A binder to the DUF3293 domain-containing protein from Leptospira ognonensis faced a mixed chemical problem. The site placed hydrophobic side chains beside a glutamate, a lysine and stretches of loop backbone. Burying nonpolar surface is generally favorable, but polar groups stripped of water need new partners.

Target sequence: MADIKSYYLATNYKVAVFTLPIRIGQIHPELEALLLSYGHTQWCYLTSWNPRSQWQELETNQSRNKELLSMIEETPSYKVFPGVGESPDGDWSEESFLILGMDEKAGYRLAVKFEQNAFVCGEKGSVAKLVMTELS

Starting minibinder, 70 residues: GREFVEYQKRLLEEVKGMDAERAVKEFKPYVAKYQQFLEDSEGDEELRAAGREEYDKIADLVQAKIKAAQ

Co-folded model of the target and the binder:
Amino acid sequence: MADIKSYYLATNYKVAVFTLPIRIGQIHPELEALLLSYGHTQWCYLTSWNPRSQWQELETNQSRNKELLSMIEETPSYKVFPGVGESPDGDWSEESFLILGMDEKAGYRLAVKFEQNAFVCGEKGSVAKLVMTELS
Amino acid sequence: GREFVEYQKRLLEEVKGMDAERAVKEFKPYVAKYQQFLEDSEGDEELRAAGREEYDKIADLVQAKIKAAQ
């Protein structure tokens, strides 16, 4: 448990339109400005790749993210940006989404549905935080 | 510490005089300074609360300017 949490804390949560990654424990200038521009106060960063942190084939991961995106798009007020979570060592990466307007509860529900051990979220004016899920 | 909160109060007054484009341009470097303030004030709940209050005022004003310019 401590090893996996440390790994998430060290991850670079990249967003295609940002020049710097989101980092847990930090407030992100470009993210704050983006939130203001769209009138949102809450956000999540999610993937459905590699459920339970178990490696999957690329095509399977892509299909899972297509399903995740379809579910995100069921809420028209959300604004979605493509991203990539990358390990600090470059060992692996996971295609991901930054979702503006999604609160922590909605993010948690999706993370659990797609069997993700954790996800990242936050609010305008607050640092990014790691949320560990309880998977059965 | 408290010097940053006084800086925030001065910045808020300056933002009142900015148009939306300038306010957005100035906001991002300000957020980077606010990040440093959060690191410097770790564990000081009263100082963090004071800084957050000013942050919210500045952010709300910038957003109001963006909305008005649409």
């Amino acid at each position: 448990m401590a090893d996996i949490k440390s790994y998430y804390l060290a991850t670079n949560y990249k967003v295609a339109v940002f020049t710097l990654p989101i980092r847990i424990g930090q407030i992100h200038p470009e993210l704050e400005a983006l939130l203001l521009s769209y009138g949102h106060t809450q956000w999540c960063y999610l993937t459905s790749w590699n459920p339970r942190s178990q490696w999957q084939e690329l095509e399977t991961n892509q299909s899972r993210n297509k399903e995740l995106l379809s579910m995100i798009e069921e809420t028209p007020s959300y604004k979605v940006f493509p991203g990539v979570g990358e390990s600090p060592d470059g060992d692996w990466s996971e295609e991901s989404f930054l979702i503006l307007g999604m609160d922590e509860k909605a993010g948690y529900r999706l993370a659990v549905k797609f069997e993700q051990n954790a996800f990242v979220c936050g609010e305008k004016g607050s640092v990014a935080k790691l949320v560990m899920t309880e998977l059965s | 510490g408290r010097e940053f909160v006084e800086y925030q109060k001065r910045l808020l007054e300056e933002v009142k005089g900015m148009d939306a484009e300038r306010a957005v341009k100035e906001f991002k470097p300000y957020v980077a300074k606010y990040q440093q303030f959060l690191e410097d004030s770790e564990g000081d709940e009263e100082l963090r609360a004071a800084g957050r209050e000013e942050y919210d005022k500045i952010a709300d004003l910038v957003q109001a300017k963006i909305k008005a310019a649409q």

All structures and changes in binding described here came from computation, with none measured at the bench.

The binder met the target with its second and third helices. Helix 2 lay along the target's stretch from Q26 to L36, while helix 3 covered target L36 and reached the target loop from K124 to S126. Each mutant was made from, and compared with, the best design up to that point, called the parent.

## E53K

Predicted affinity was higher with E53K, a charge reversal on helix 3. Neither the glutamate nor the lysine kept up a contact with the target. Farther along the helix, binder Q63 traded its hydrogen bond to the backbone of target L36 for one to target K124. That switch or a longer-range electrostatic effect may have helped. This mutant became the parent.

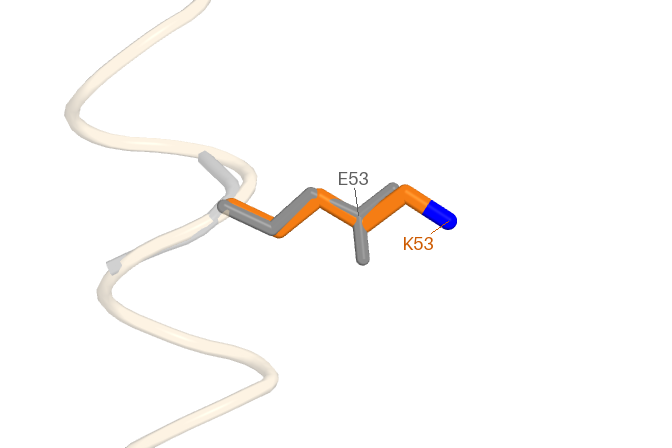
The E53K site, with the old side chain gray and the new one orange; target residues, blue in close-ups, were too distant to draw here. In every panel, a dashed line is a polar contact in that particular model; the description keeps to bonds found in a majority of the models.

## Q35L

Q35L, on helix 2, made predicted affinity far lower. The glutamine had rested against target Q26 and I27 and hydrogen-bonded to the backbone of I27. With leucine, the binder could not be placed reliably on the target. Leucine is similar in size but lacks the amide, which suggested that nonpolar contact could not replace the bond to the backbone.

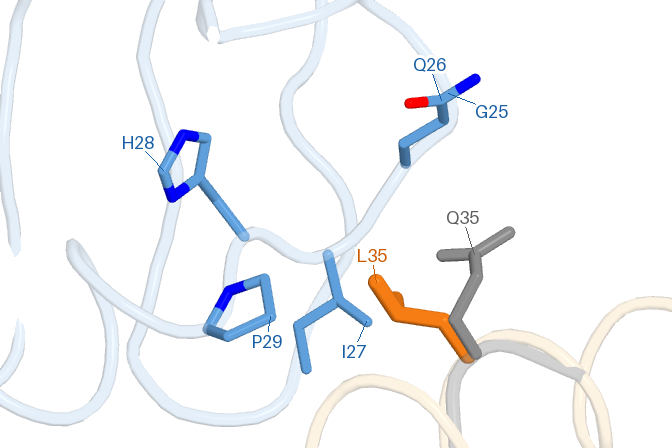
Q35L laid onto the parent's pose, beside target residues G25 through P29.

## A59E

The helix 3 mutant A59E had much lower predicted affinity. The small alanine had sat against target L36. Glutamate still touched L36 and added a salt bridge with target K124, and binder L38 came into contact with target I27. However, binder Q63 lost its hydrogen bond to K124, binder Q35 left target Q26, and binder Y55 left target I27. A larger, charged group beside the leucine probably disturbed the fit by more than the salt bridge could repay.

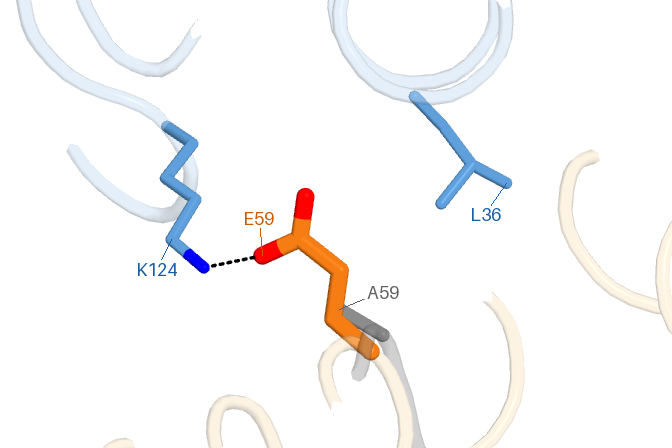
A59E shown with target L36 and K124.

## V31F

With V31F on helix 2, predicted affinity fell sharply. Valine had nestled among target I27, P29 and E32, whereas the mutant gave no trustworthy model of the complex. Both side chains are hydrophobic, so the likely problem was size: a phenyl ring needs much more room than a valine.

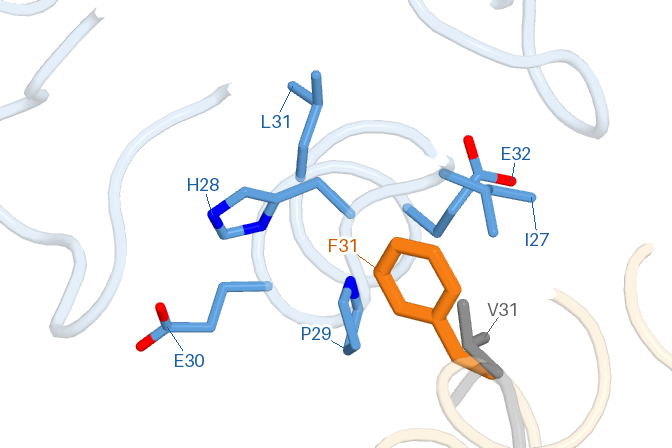
V31F superimposed on the parent's pose, with target I27, P29, E32 and their neighbors.

## Y55D

Predicted affinity was far lower for Y55D, on helix 3. The tyrosine had served both kinds of chemistry, lying against target I27 and G125 while hydrogen-bonding to target E32. No dependable binding arrangement emerged for the mutant. Aspartate removed the ring and presumably brought a negative charge toward E32, and either change could have been costly.

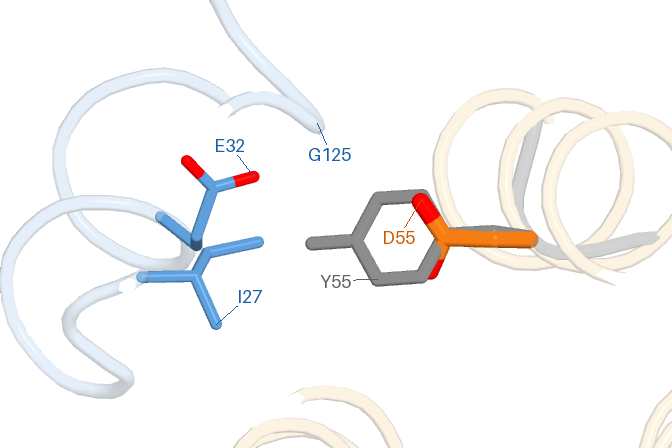
Y55D overlaid on the parent's pose, near target I27, E32 and G125.

## R52Y

The mutation R52Y, also on helix 3, lowered predicted affinity greatly. Arginine had stretched across target G125, forming hydrogen bonds to the backbone of target K124 and to target S126. With tyrosine, the binder's position became uncertain. A rigid ring with one hydroxyl probably could not grip this loop as a flexible side chain with several donors had.

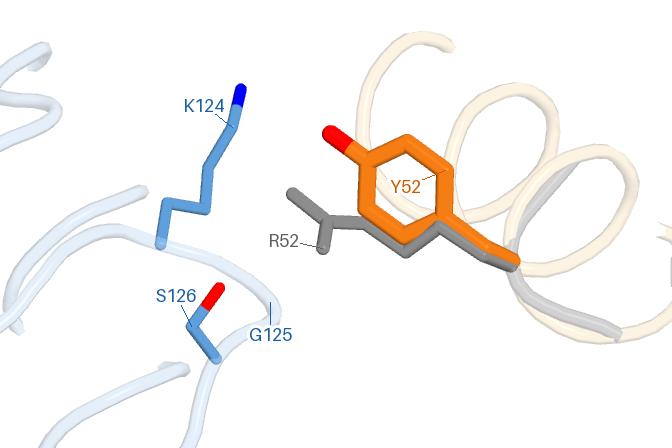
R52Y placed on the parent's pose, with target K124, G125 and S126.

## I66V

Trimming a helix 3 side chain by one carbon, I66V, gave much lower predicted affinity. In the parent, isoleucine touched target L36 and S37, but valine made no lasting contact. Binder F27 also parted from target A33, and the hydrogen bond from binder Q63 to target K124 disappeared. Valine was apparently too short, a reminder that a conservative mutation can be expensive where reach matters.

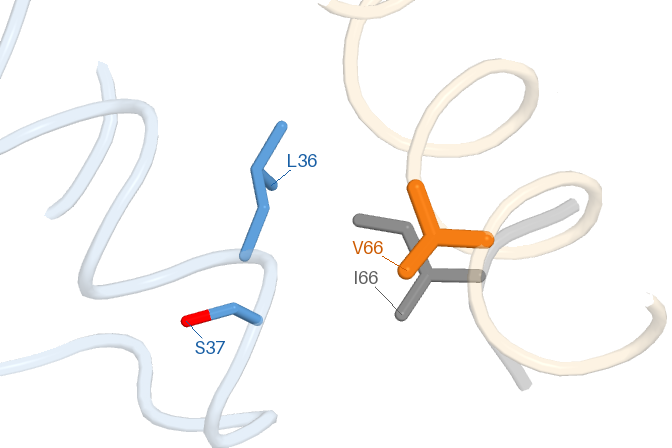
I66V beside target L36 and S37.

## Q70M

Q70M, at the binder's C-terminus, left predicted affinity far below the parent's. Glutamine had only grazed target S37, and methionine held no stable contact. The hydrogen bond between binder Q63 and target K124 was again lost and may have contributed, but the contacts at position 70 did not explain so large a drop.

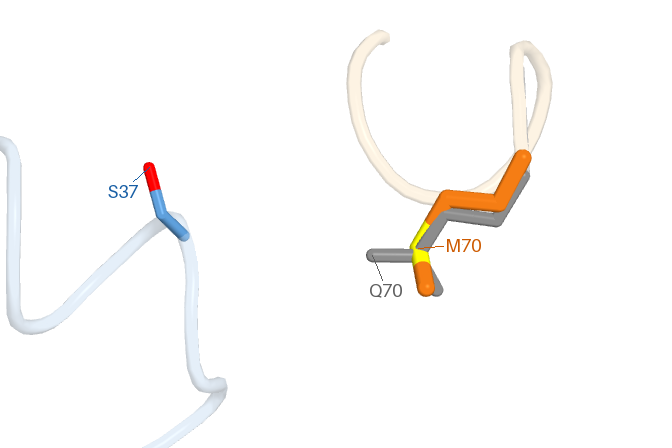
Q70M shown with target S37.

## D60G

Predicted affinity dropped steeply with D60G, on helix 3. Aspartate had formed a salt bridge with target K124. Glycine offered nothing in its place, and binder Q63 also let go of that lysine. Losing these partners was a plausible cause, although glycine tends to destabilize helices as well. The parent still carried only E53K.

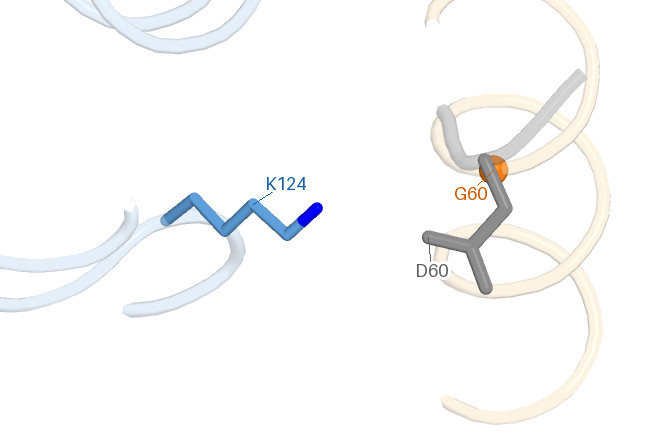
D60G shown with target K124.

## Q63E

Exchanging an amide for a carboxylate on helix 3, Q63E, raised predicted affinity. Glutamine had lain against target L36 and hydrogen-bonded to target K124. Glutamate kept the leucine contact and turned the hydrogen bond into a salt bridge. Unlike A59E, this mutation offered the lysine a negative charge with almost no change in shape, which may explain their different outcomes. Q63E joined E53K in the parent.

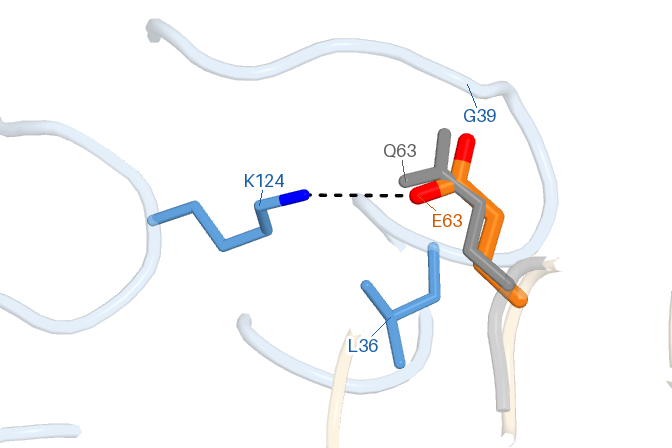
Q63E with target L36, G39 and K124.

## R48Q

The R48Q mutant had lower predicted affinity. At this helix 3 position, neither arginine nor glutamine engaged the target consistently, so the contacts gave no explanation. An effect on the binder's own structure or charge distribution was possible, and the arginine was retained.

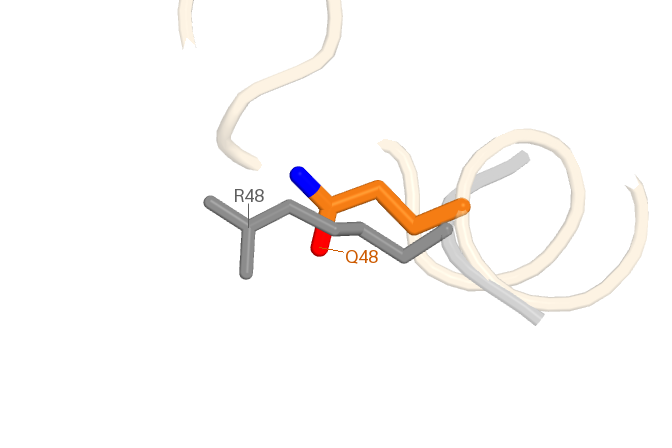
The R48Q site, with no target residue near enough to draw.

## R22E

Predicted affinity was essentially unchanged by R22E, on helix 2. Neither side chain had a persistent contact with the target. Binder Q70 gained a hydrogen bond to the backbone of target S37, but to no evident benefit, and the mutation was not kept.

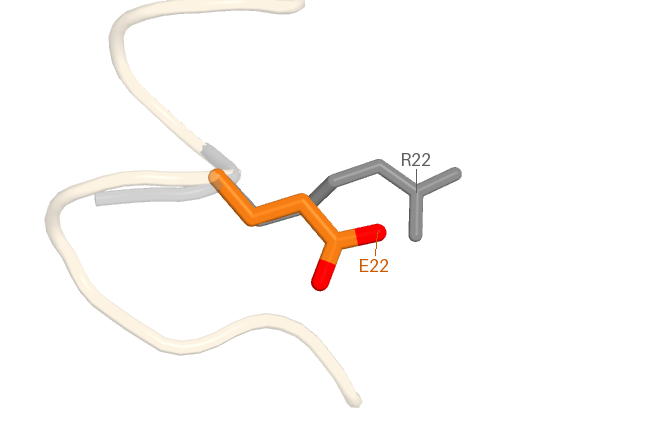
The R22E site, with the target out of drawing range.

## I58V

I58V, on helix 3, left predicted affinity about where it had been. Neither residue made regular contact with the target. The same substitution had been costly at binder position 66, probably because that isoleucine reached the target's surface. The parent stayed as it was.

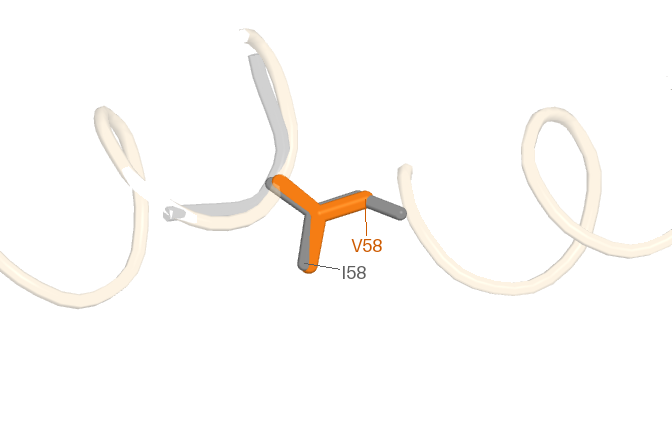
I58V in close-up, without any nearby target residue.

## E39Q

Removing a charge from helix 2 with E39Q made no appreciable difference to predicted affinity. Glutamate had no stable partner on the target and glutamine found none, so this charge seemed to matter little. The mutation was not carried forward.

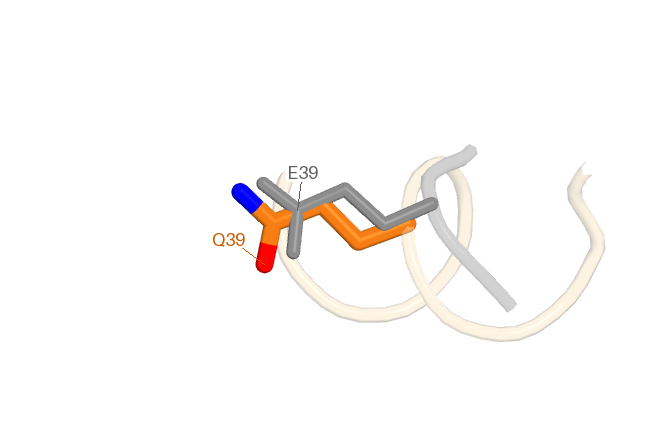
The E39Q site, too far from the target for its residues to appear.

## F27L

For F27L, on helix 2, predicted affinity was much lower. Phenylalanine had spanned target E32, A33 and L36, while leucine reached only A33. Binder K28 lost its contact with target A33, and binder Q35 and Y55 no longer pressed against target I27, although binder L38 now did. The broad ring appeared to help seat the neighboring residues in a way that the smaller side chain could not.

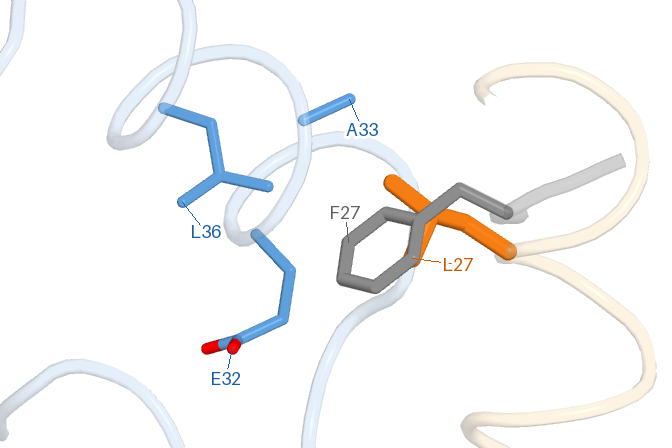
F27L with target E32, A33 and L36.

## A59P

A59P brought a large fall in predicted affinity. Where alanine had fitted against target L36, proline only brushed it. Binder E63 lost its salt bridge with target K124, and binder I66 lost touch with target S37. New contacts, from binder K28 to target E30 and from binder R52 to the backbone of target G125, did not compensate. Proline lacks the backbone NH used in helical hydrogen bonding, so it probably distorted helix 3.

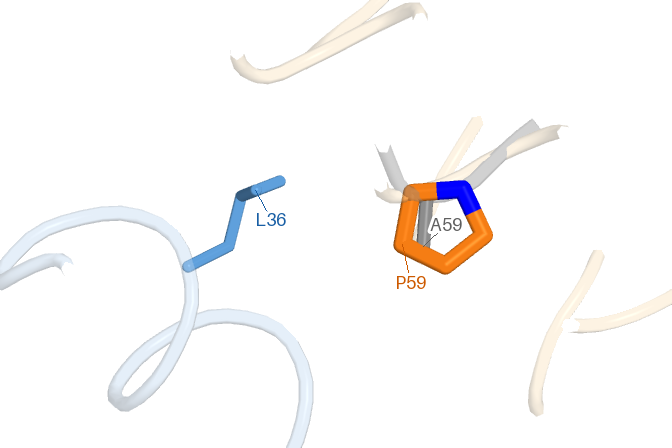
A59P beside target L36.

## P29K

Predicted affinity rose with P29K, on the binder's helix 2. Neither proline nor lysine held a contact with the target, so the gain had no direct explanation at the interface. Removing a proline may have steadied the helix that presented binder F27, K28 and V31, though the added charge could also have contributed. The mutation was kept alongside E53K and Q63E.

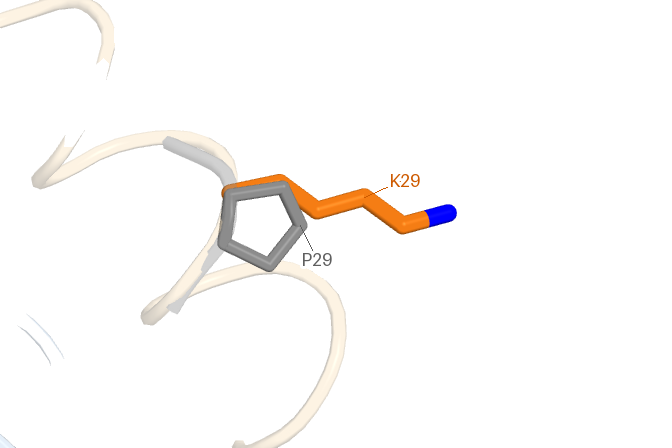
The binder's P29K site, with no target residue close enough to show.

## I66S

The helix 3 mutation I66S lowered predicted affinity. Isoleucine had leaned on target L36 and S37, and the small, polar serine maintained neither contact. As with valine, the likely cause was lost nonpolar reach. The drop was smaller than for I66V, but the parents differed, so this did not establish serine as the better replacement.

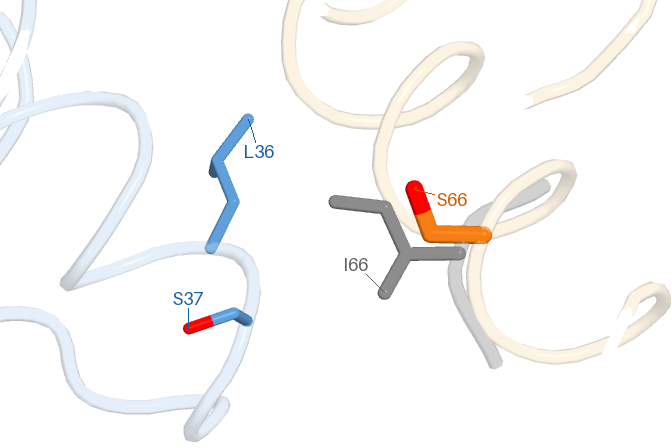
I66S with target L36 and S37.

## The final design and what the site favored

The best design combined P29K, E53K and Q63E. Its predicted affinity was far higher than that of the starting binder, and its interface was modelled with confidence.

Final sequence: GREFVEYQKRLLEEVKGMDAERAVKEFKKYVAKYQQFLEDSEGDEELRAAGRKEYDKIADLVEAKIKAAQ

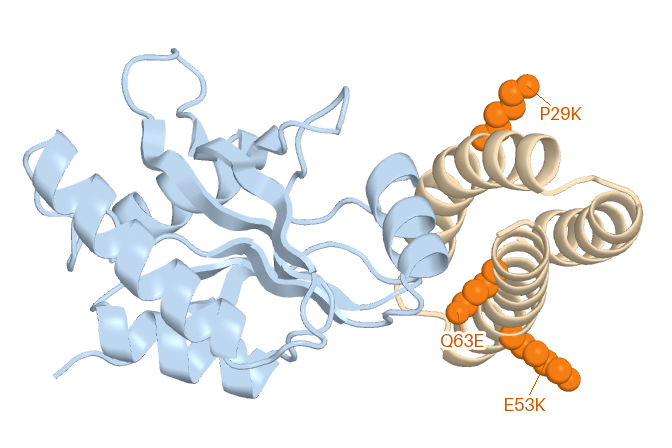
The whole final complex, with the target pale blue, the binder pale orange and the side chains of binder K29, K53 and E63 as orange spheres.

The predictions favored closely fitted nonpolar side chains over the target's surface from I27 to S37: a broad aromatic ring at binder position 27, a compact valine at 31, a small alanine at 59 and the full length of isoleucine at 66. Binder K28, Y34 and V62 also covered this surface but were not varied.

They also favored specific polar partners. Binder Q35 supplied an amide for the backbone of target I27, Y55 a ring and a hydrogen bond to target E32, and R52 donors for the target's K124 to S126 loop. Acidic residues were preferred at binder positions 60 and 63, near target K124, although in the final model only D60 retained a salt bridge, while E63 lay against target L36. Away from the contact surface, lysine was preferred over the starting residues at binder positions 29 and 53, arginine over glutamine at 48, and glutamine over methionine at 70, for less certain reasons.

The predictions disfavored enlarging the small interface residues, shortening the large ones, removing hydrogen-bonding groups, and putting glycine or proline into the binding stretch of helix 3. A new salt bridge was favored where it left the surrounding fit intact.